# Reshaping a minibinder for an MPN domain-containing protein

The binder covers a surface of helices, loops and strands, where charged side chains lie among nonpolar ones. This surface belongs to the target, an MPN domain-containing protein from Gammaproteobacteria. All structures and binding effects described here are computed, not measured.

Target sequence: MRKYILNAMHAHAVAEYPKEACGLLLAIGRKQQYFPCRNTATEPSEEFRIDPEDYAAAEDVGEVIGIFHSHPDATSRPSPRDLAMCEATVLPWHILSWPEADLFAPSTRPATRRC

Starting binder, 73 residues: NPDVLTPKEREAVAKEIKRQGHKQEKALKIQLFQASSKTQLLDTIEGLGKKKPKKIQEFYKEMKKSVEKPLAQ

Modelled complex:
């Protein structure tokens, strides 16, 4: 994952703390962009729901190639719900713990573990 | 509570999305697994077409109808 993408995800996690930040990784031609989204979950400090209007807006900007959310005051380990969504969507999944700042991402996983 | 999405209902809807979701399969599955209720899911599916070309709006309206079938079981 490129450094400027991680920096944008990190900044978003900081800004939303203690709520879960969430967003999308986009491909725009040969470039990538982090697209921050609003978290519309009922309990946004415990779960995330990408605002459907923000998702739709992201698709007007580029191709969705990944998903991001933060874990405030917890580890970057995916929850059972995170694992279910990862398996069902087949999207690269990125989780940043904050303030611990540990990353769960395709580049940090063993080759035998897709999610 | 008849508006709660059960794991079995989520699986059935995921199969319908795979069958008919086409290019929008990923978006539909994310919204499925993040929805807190059947009502929220169905409203969200139709809303994904909002401000889109008419053909895309029609796709999401038809997708909503397709998803209603496994939820009526």
């Amino acid at each position: 994952m490129r450094k400027y993408i991680l920096n944008a995800m990190h900044a978003h996690a900081v800004a939303e703390y203690p709520k879960e930040a969430c967003g999308l990784l986009l491909a725009i031609g040969r470039k990538q962009q982090y697209f921050p989204c609003r978290n519309t979950a009922t309990e946004p400090s415990e779960e995330f729901r990408i605002d459907p209007e923000d998702y739709a807006a992201a698709e007007d900007v580029g191709e969705v190639i990944g998903i991001f959310h933060s874990h405030p005051d917890a580890t970057s380990r995916p929850s059972p719900r995170d694992l279910a969504m990862c398996e069902a969507t087949v999207l690269p999944w990125h989780i940043l713990s904050w303030p611990e700042a540990d990353l769960f991402a395709p580049s940090t996983r063993p080759a035998t573990r897709r999610c | 509570n008849p508006d709660v999405l059960t794991p079995k209902e989520r699986e059935a809807v995921a199969k319908e999305i795979k069958r008919q979701g086409h290019k929008q399969e990923k978006a539909l599955k994310i919204q499925l697994f993040q929805a807190s209720s059947k009502t929220q899911l169905l409203d969200t599916i139709e809303g994904l077409g909002k401000k889109k070309p008419k053909k895309i709006q029609e796709f999401y309206k038809e997708m909503k109808k397709s998803v209603e079938k496994p939820l009526a079981q």

Each trial makes one replacement in the baseline, meaning the best binder so far, and is judged against it.

## 1. Phe33 to Gln

Q: Binder Phe33, in helix 2, rests on target Met85 and Ala88, and its backbone hydrogen-bonds to Arg81. I only have budget for variants that improve binding. Does Phe33 to Gln qualify?

A: It doesn't; predicted binding goes down, so Phe33 stays. No reliable model of the complex emerges, which leaves the cause open.

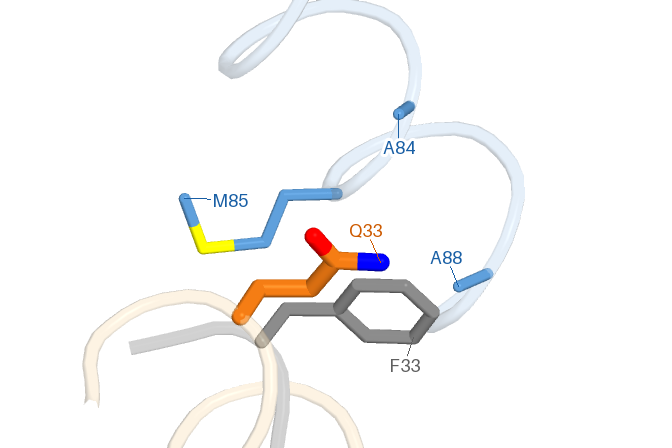
Phe33 to Gln near target Ala84, Met85 and Ala88, with the old side chain gray, the new one orange and target residues blue. Only one of the repeated predictions is pictured each time, with dashes for its possible hydrogen bonds; the description keeps to bonds found in a majority of the models.

## 2. Tyr60 to Phe

Q: Binder Tyr60, in helix 4, only grazes target Glu59. Does Tyr60 to Phe reduce affinity?

A: Yes, computed affinity seems to decrease, and Tyr60 stays. The replacement removes just a hydroxyl group, but the bound arrangement is too uncertain to show why that matters.

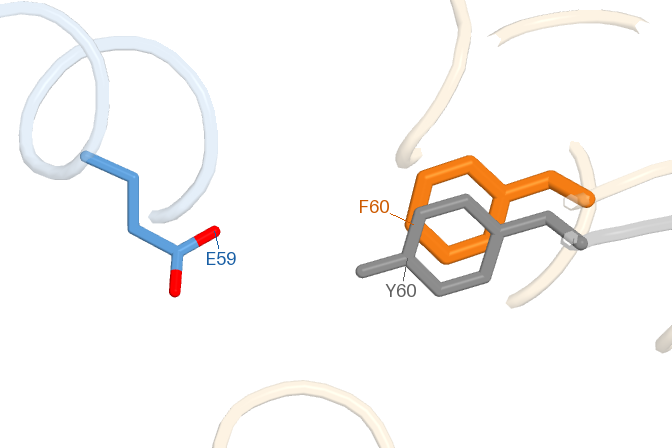
Tyr60 to Phe beside target Glu59.

## 3. Thr44 to Ile

Q: Binder Thr44, in helix 3, hydrogen-bonds to target Arg49 and lies against Pro52. Could you help me understand how Thr44 to Ile affects recognition of the target?

A: Predicted recognition suffers badly, so Thr44 remains. The binder cannot be placed with confidence. Isoleucine is bulkier and has no hydroxyl, so crowding or a lost hydrogen bond may be responsible.

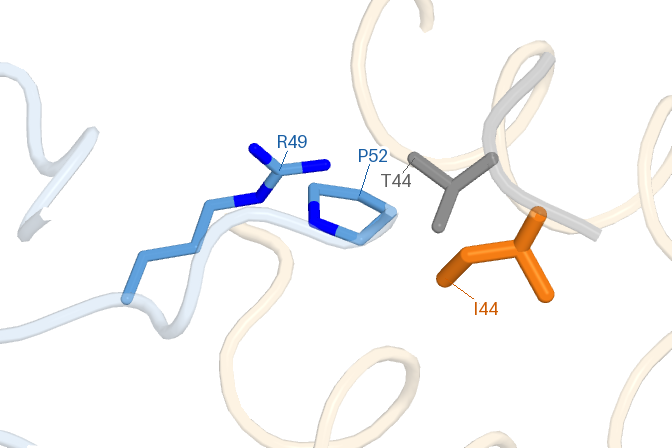
Thr44 to Ile beside target Arg49 and Pro52.

## 4. Ile30 to Phe

Q: Binder Ile30, in helix 2, touches target Tyr55, Thr89 and Leu91. Does the Ile30 to Phe variant bind less or more avidly than the baseline?

A: More avidly, by prediction, and Phe30 joins the baseline. Its ring meets target Ile50, Tyr55, Ile67, Met85, Thr89 and Trp93, probably filling this largely nonpolar patch better. The gain comes even though binder Phe33 loses its contacts with target Arg81 and Met85, and binder Gln34 its hydrogen bond to target Phe48.

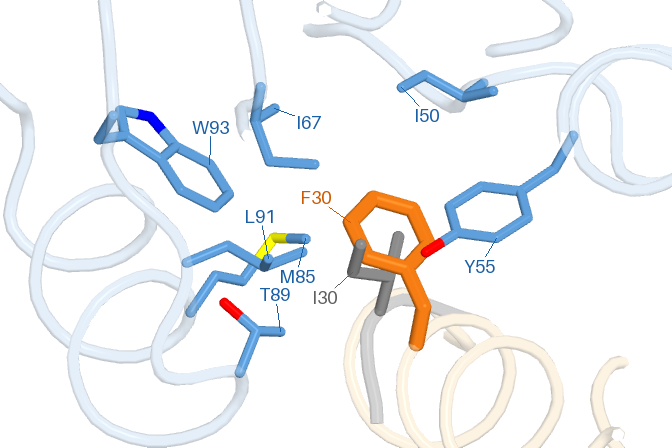
Ile30 to Phe among target Ile50, Tyr55, Ile67 and Trp93.

## 5. Phe33 to Ala

Q: Binder Phe33 now leans only on target Ala88. Does Phe33 to Ala improve binding, or is it a liability?

A: It greatly improves modelled binding and is carried forward. Alanine merely brushes target Met85, Ala88 and Thr89, and binder Phe30 leaves Met85, but binder Lys26 and Lys52 gain salt bridges to target Glu63 and Asp60, respectively. A small side chain may let the helix settle better. The larger glutamine was tried before Phe30 arrived, so the two replacements are not strictly comparable.

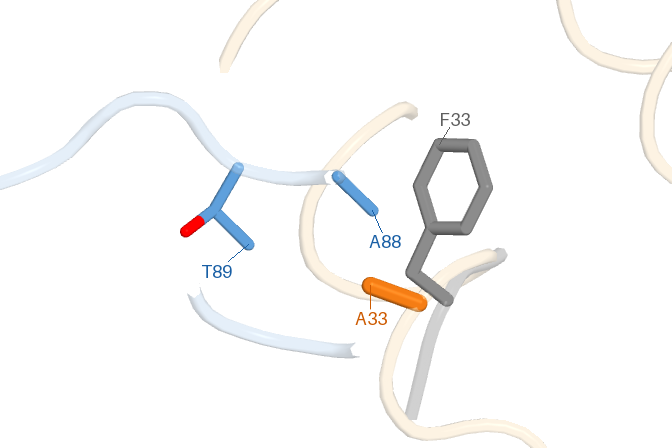
Phe33 to Ala beside target Ala88 and Thr89.

## 6. Gln31 to Phe

Q: Binder Gln31, in helix 2, sits against target Pro52. Does binding survive Gln31 to Phe intact?

A: Yes, and it is predicted to improve, so Phe31 enters the baseline. The ring touches target Ile50, Pro52 and Tyr55, while binder Lys26, Phe30 and Ala33 pick up contacts with target Val64, Trp93 and Met85, respectively. A nonpolar side chain plausibly suits these surroundings better than an amide.

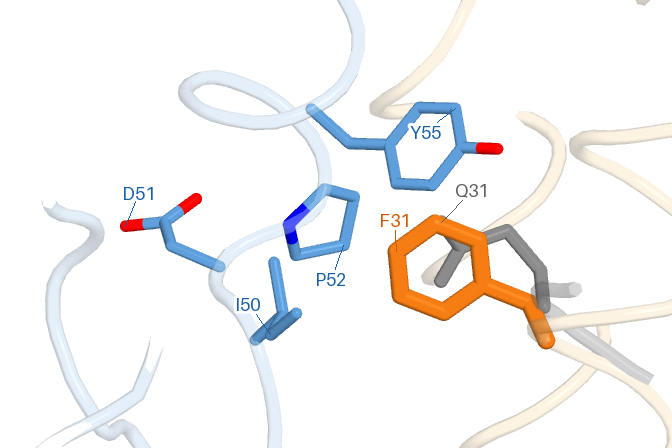
Gln31 to Phe near target Ile50, Pro52 and Tyr55.

## 7. Leu48 to Ile

Q: Binder Leu48, in helix 3, rests on target Pro52. If I can only pay for improvements, does Leu48 to Ile qualify?

A: It doesn't; computed binding goes down, and Leu48 stays. Isoleucine touches target Pro52, Glu53 and Ala56, but binder Phe30 loses target Trp93 and binder Phe31 loses target Ile50. Branching nearer the backbone may nudge the rest of the interface out of position.

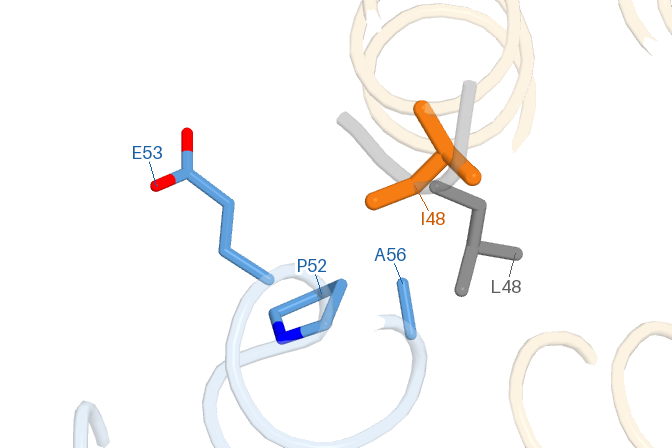
Leu48 to Ile beside target Pro52, Glu53 and Ala56.

## 8. Lys26 to Val

Q: Binder Lys26, in helix 2, forms a salt bridge with target Glu63, hydrogen-bonds to the Val64 backbone and lies against Val64 and Leu91. Does Lys26 to Val reduce affinity?

A: No, predicted affinity seems steady, and the baseline keeps Lys26. Valine retains only the contact with target Leu91, suggesting that nonpolar packing can make up for lysine's polar bonds.

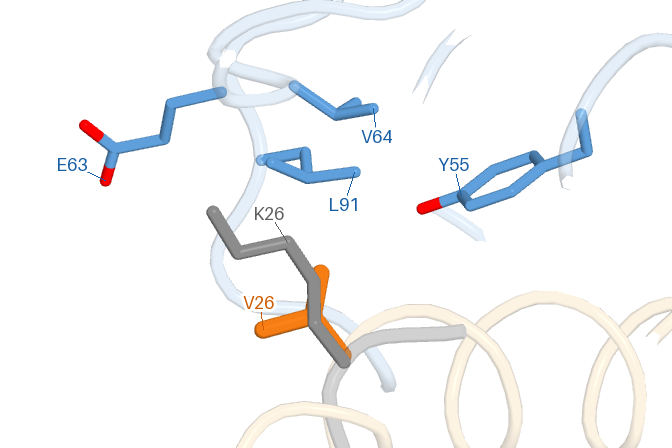
Lys26 to Val near target Glu63, Val64 and Leu91.

## 9. Lys26 to Gln

Q: With binder Lys26 still engaging target Glu63, Val64 and Leu91, what does Lys26 to Gln do to recognition?

A: Modelled recognition looks essentially the same, so Lys26 stays. Glutamine gives up the salt bridge but still bonds to the target's Val64 backbone and touches Leu91. The positive charge appears dispensable.

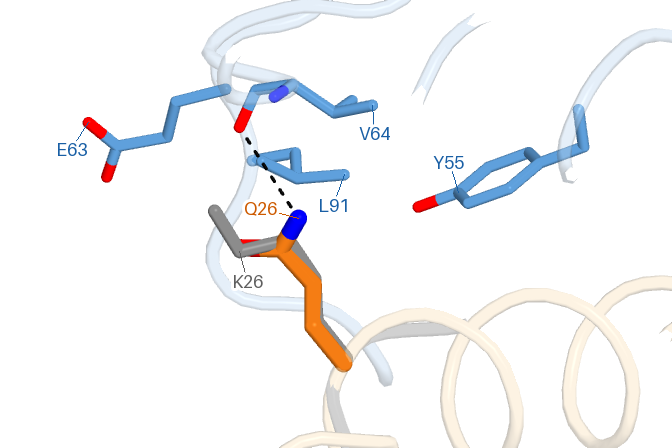
Lys26 to Gln near target Glu63, Val64 and Leu91.

## 10. Thr44 to Ser

Q: Binder Thr44 still bonds to target Arg49 and touches Pro52. May I ask whether the Thr44 to Ser variant binds less or more avidly than the baseline?

A: It is expected to bind more avidly, and Ser44 is carried forward. Serine keeps both contacts. Elsewhere, binder Lys51 meets target Glu53, while binder Lys26 and Gln34 give up some contact. Given the isoleucine result, this site probably favors a small side chain with a hydroxyl.

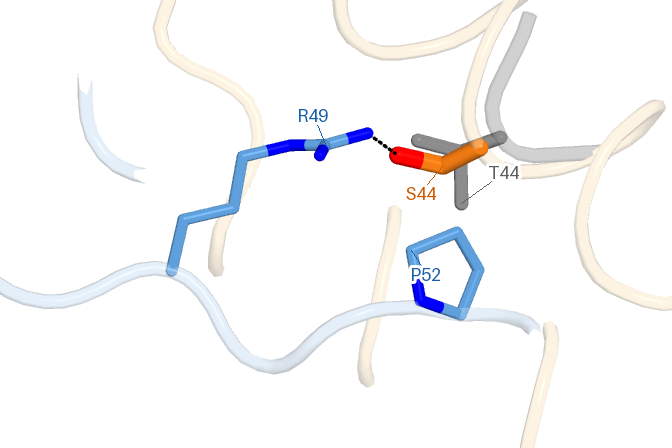
Thr44 to Ser beside target Arg49 and Pro52.

## 11. Lys26 to Asn

Q: In this baseline, binder Lys26 pairs with target Glu63 and bonds to the Val64 backbone. Does Lys26 to Asn improve binding, or is it a liability?

A: It's a serious predicted liability, and Lys26 remains. Asparagine loses both bonds and only skims target Tyr55. It may be too short to bond as glutamine does and too polar to pack as valine does.

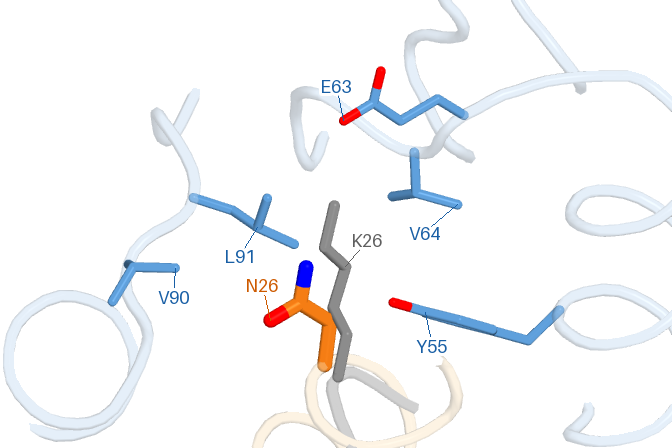
Lys26 to Asn near target Tyr55, Glu63 and Val64.

## 12. Phe31 to Ile

Q: Binder Phe31 lies against target Ile50, Pro52 and Tyr55. Does binding survive Phe31 to Ile intact?

A: Yes, predicted binding is about intact, and the baseline keeps Phe31. Isoleucine makes no consistent contact with the target, but binder Phe30 gains packing against target Met85, and binder Gln34 against target Ile50. These neighbors may compensate for the missing ring.

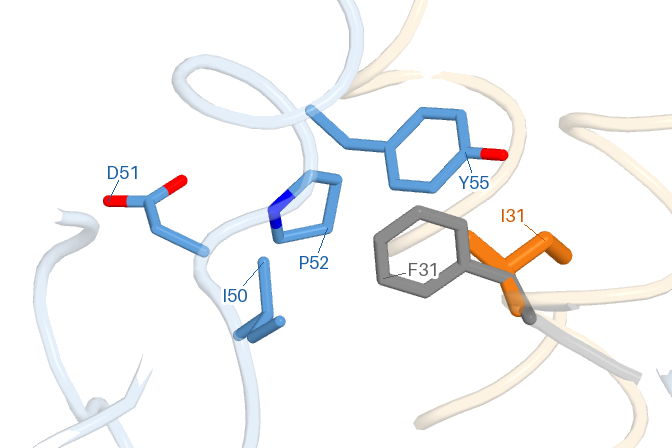
Phe31 to Ile near target Ile50, Pro52 and Tyr55.

## 13. Asp43 to Glu

Q: Binder Asp43, in helix 3, hardly reaches target Arg49. My budget covers only gains in binding. Does Asp43 to Glu qualify?

A: It doesn't; computed binding is flat, so Asp43 stays. Glutamate keeps the charge and finds no lasting partner on the target. Binder Lys51 trades packing for a salt bridge with target Glu53, with no evident benefit.

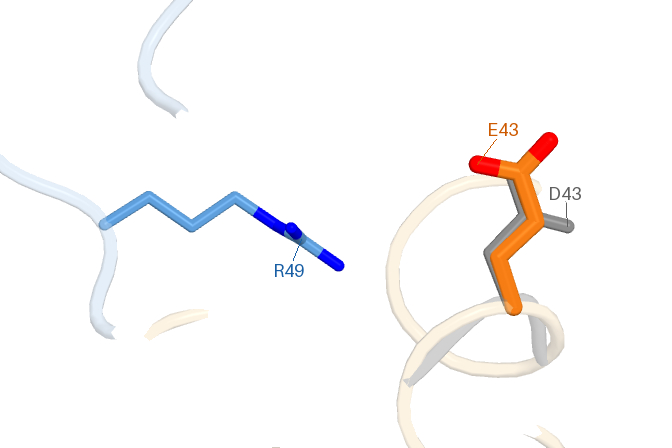
Asp43 to Glu near target Arg49.

## 14. Phe30 to Ile

Q: Binder Phe30 now nestles against target Ile50, Tyr55 and Ile67. Does Phe30 to Ile, which restores the starting residue, reduce affinity?

A: Yes, predicted affinity seems to decrease sharply, and Phe30 stays. Isoleucine touches target Tyr55, Ile67, Thr89 and Leu91 but misses Ile50, and binder Gln34 slips off target Met85. The ring's size and shape likely matter more than nonpolar character alone.

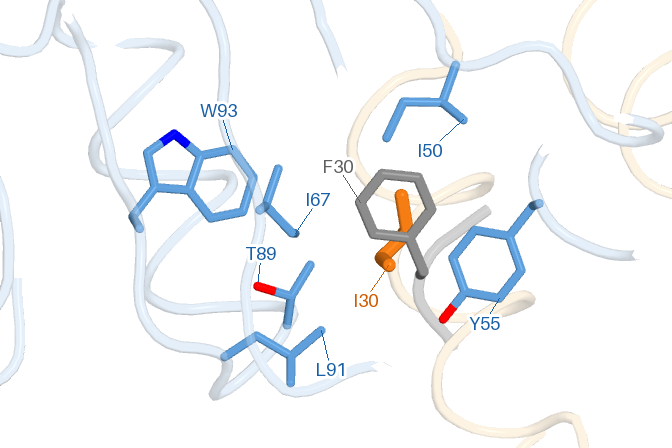
Phe30 to Ile among target Ile50, Tyr55, Ile67 and Leu91.

## 15. Lys26 to Ile

Q: Binder Lys26 holds target Glu63 and the Val64 backbone. Could you explain the effect of Lys26 to Ile on recognition?

A: Predicted recognition looks essentially unchanged, so Lys26 stays. Isoleucine settles against target Val90 and Leu91, while binder Lys51 and Lys52 gain salt bridges to target Glu53 and Glu59. As with valine, nonpolar contact seems to offset the lost bonds.

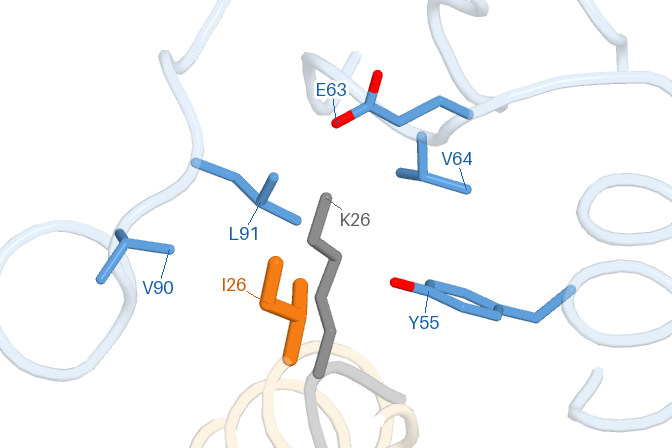
Lys26 to Ile near target Glu63, Val90 and Leu91.

## 16. Lys26 to Gly

Q: Binder Lys26 reaches target Glu63 and Val64. Does the Lys26 to Gly variant bind less or more avidly than the baseline?

A: Far less avidly in the model, and Lys26 is retained. Glycine makes only glancing contact with target Tyr55. It has no side chain for bonding or packing, and its flexibility may also loosen helix 2.

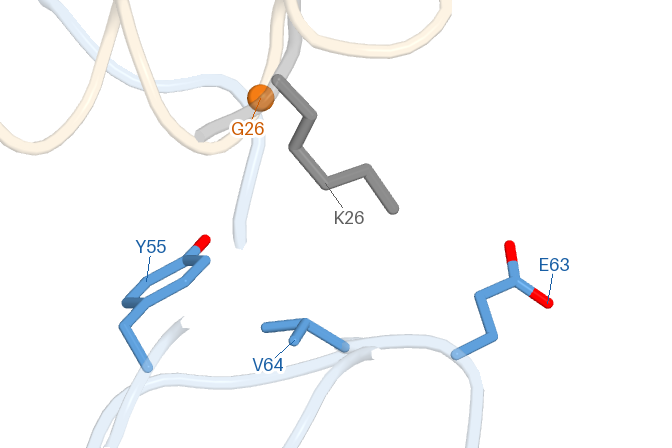
Lys26 to Gly near target Tyr55, Glu63 and Val64.

## 17. Pro70 to Ile

Q: Binder Pro70, in helix 4, has no regular contact with the target. Does Pro70 to Ile improve binding, or is it a liability?

A: Neither; it is predicted to be neutral, and Pro70 stays. Isoleucine also makes no lasting contact, so the position probably lies too far from the interface to matter.

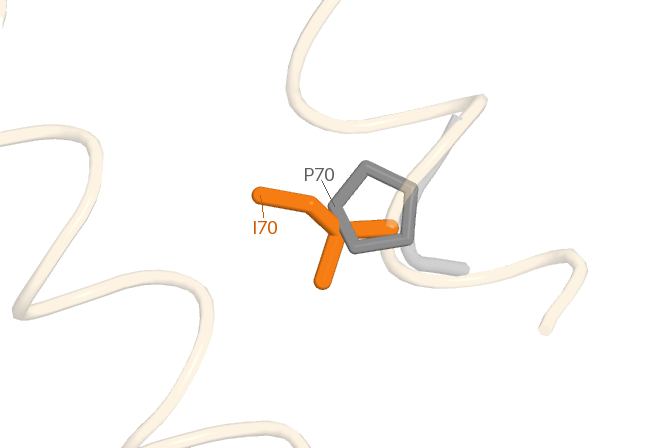
Pro70 to Ile, with no target residue close enough to draw.

## 18. Lys26 to Asp

Q: Binder Lys26 bridges to target Glu63 and bonds to the Val64 backbone. Does binding survive Lys26 to Asp intact?

A: No, predicted binding weakens greatly, and Lys26 stays. Aspartate loses both bonds and scarcely meets target Tyr55. Repulsion from target Glu63 may contribute, but uncharged asparagine also fares badly, which points to a short polar side chain as the shared problem.

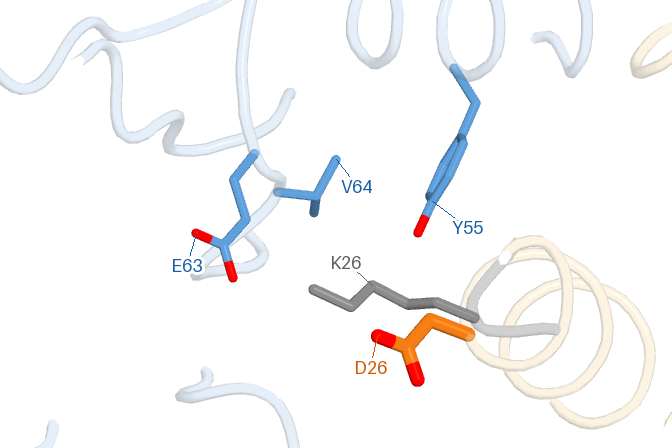
Lys26 to Asp near target Tyr55, Glu63 and Val64.

## What this target wants from a binder

The best design is the baseline from trial 10, combining Ile30 to Phe, Gln31 to Phe, Phe33 to Ala and Thr44 to Ser. It is predicted to bind far better than the start, and its interface is modelled with confidence.

Final binder: NPDVLTPKEREAVAKEIKRQGHKQEKALKFFLAQASSKTQLLDSIEGLGKKKPKKIQEFYKEMKKSVEKPLAQ

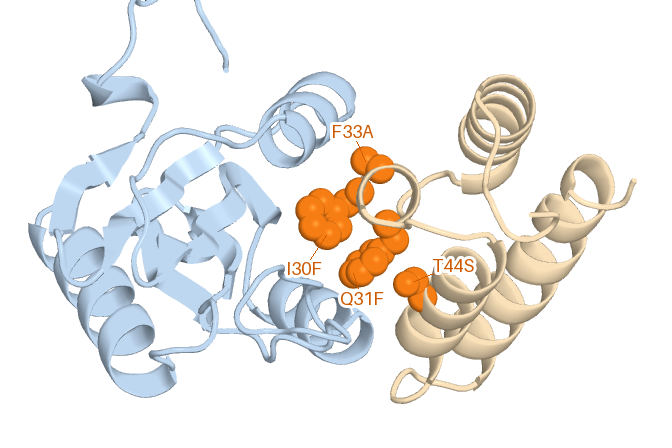
The final complex, with the target pale blue, the binder pale orange and side chains that differ from the start as orange spheres.

On binder helix 2, the predictions favor phenylalanine at position 30, set against target Ile50, Tyr55 and Ile67. Beside it they favor a nonpolar residue at 31, where phenylalanine and isoleucine do about equally well, and a small alanine at 33. Position 26 appears to need either the reach to bond with the target's Val64 backbone, as lysine and glutamine have, or a branched nonpolar side chain that meets target Leu91.

On helix 3, they favor serine at 44, bonding to target Arg49, and leucine at 48, against target Pro52 and Tyr55. Binder Gln34 adds hydrogen bonds to target Ile50 and Arg81, and binder Lys50 and Lys52 pair with target Glu53 and Asp60, though no trial tests these three directly.

The replacements at binder positions 43 and 70 make little predicted difference. The predictions argue against isoleucine at 48, glutamine at 33 and phenylalanine at 60, and most strongly against isoleucine at 30 or 44 and glycine, asparagine or aspartate at 26.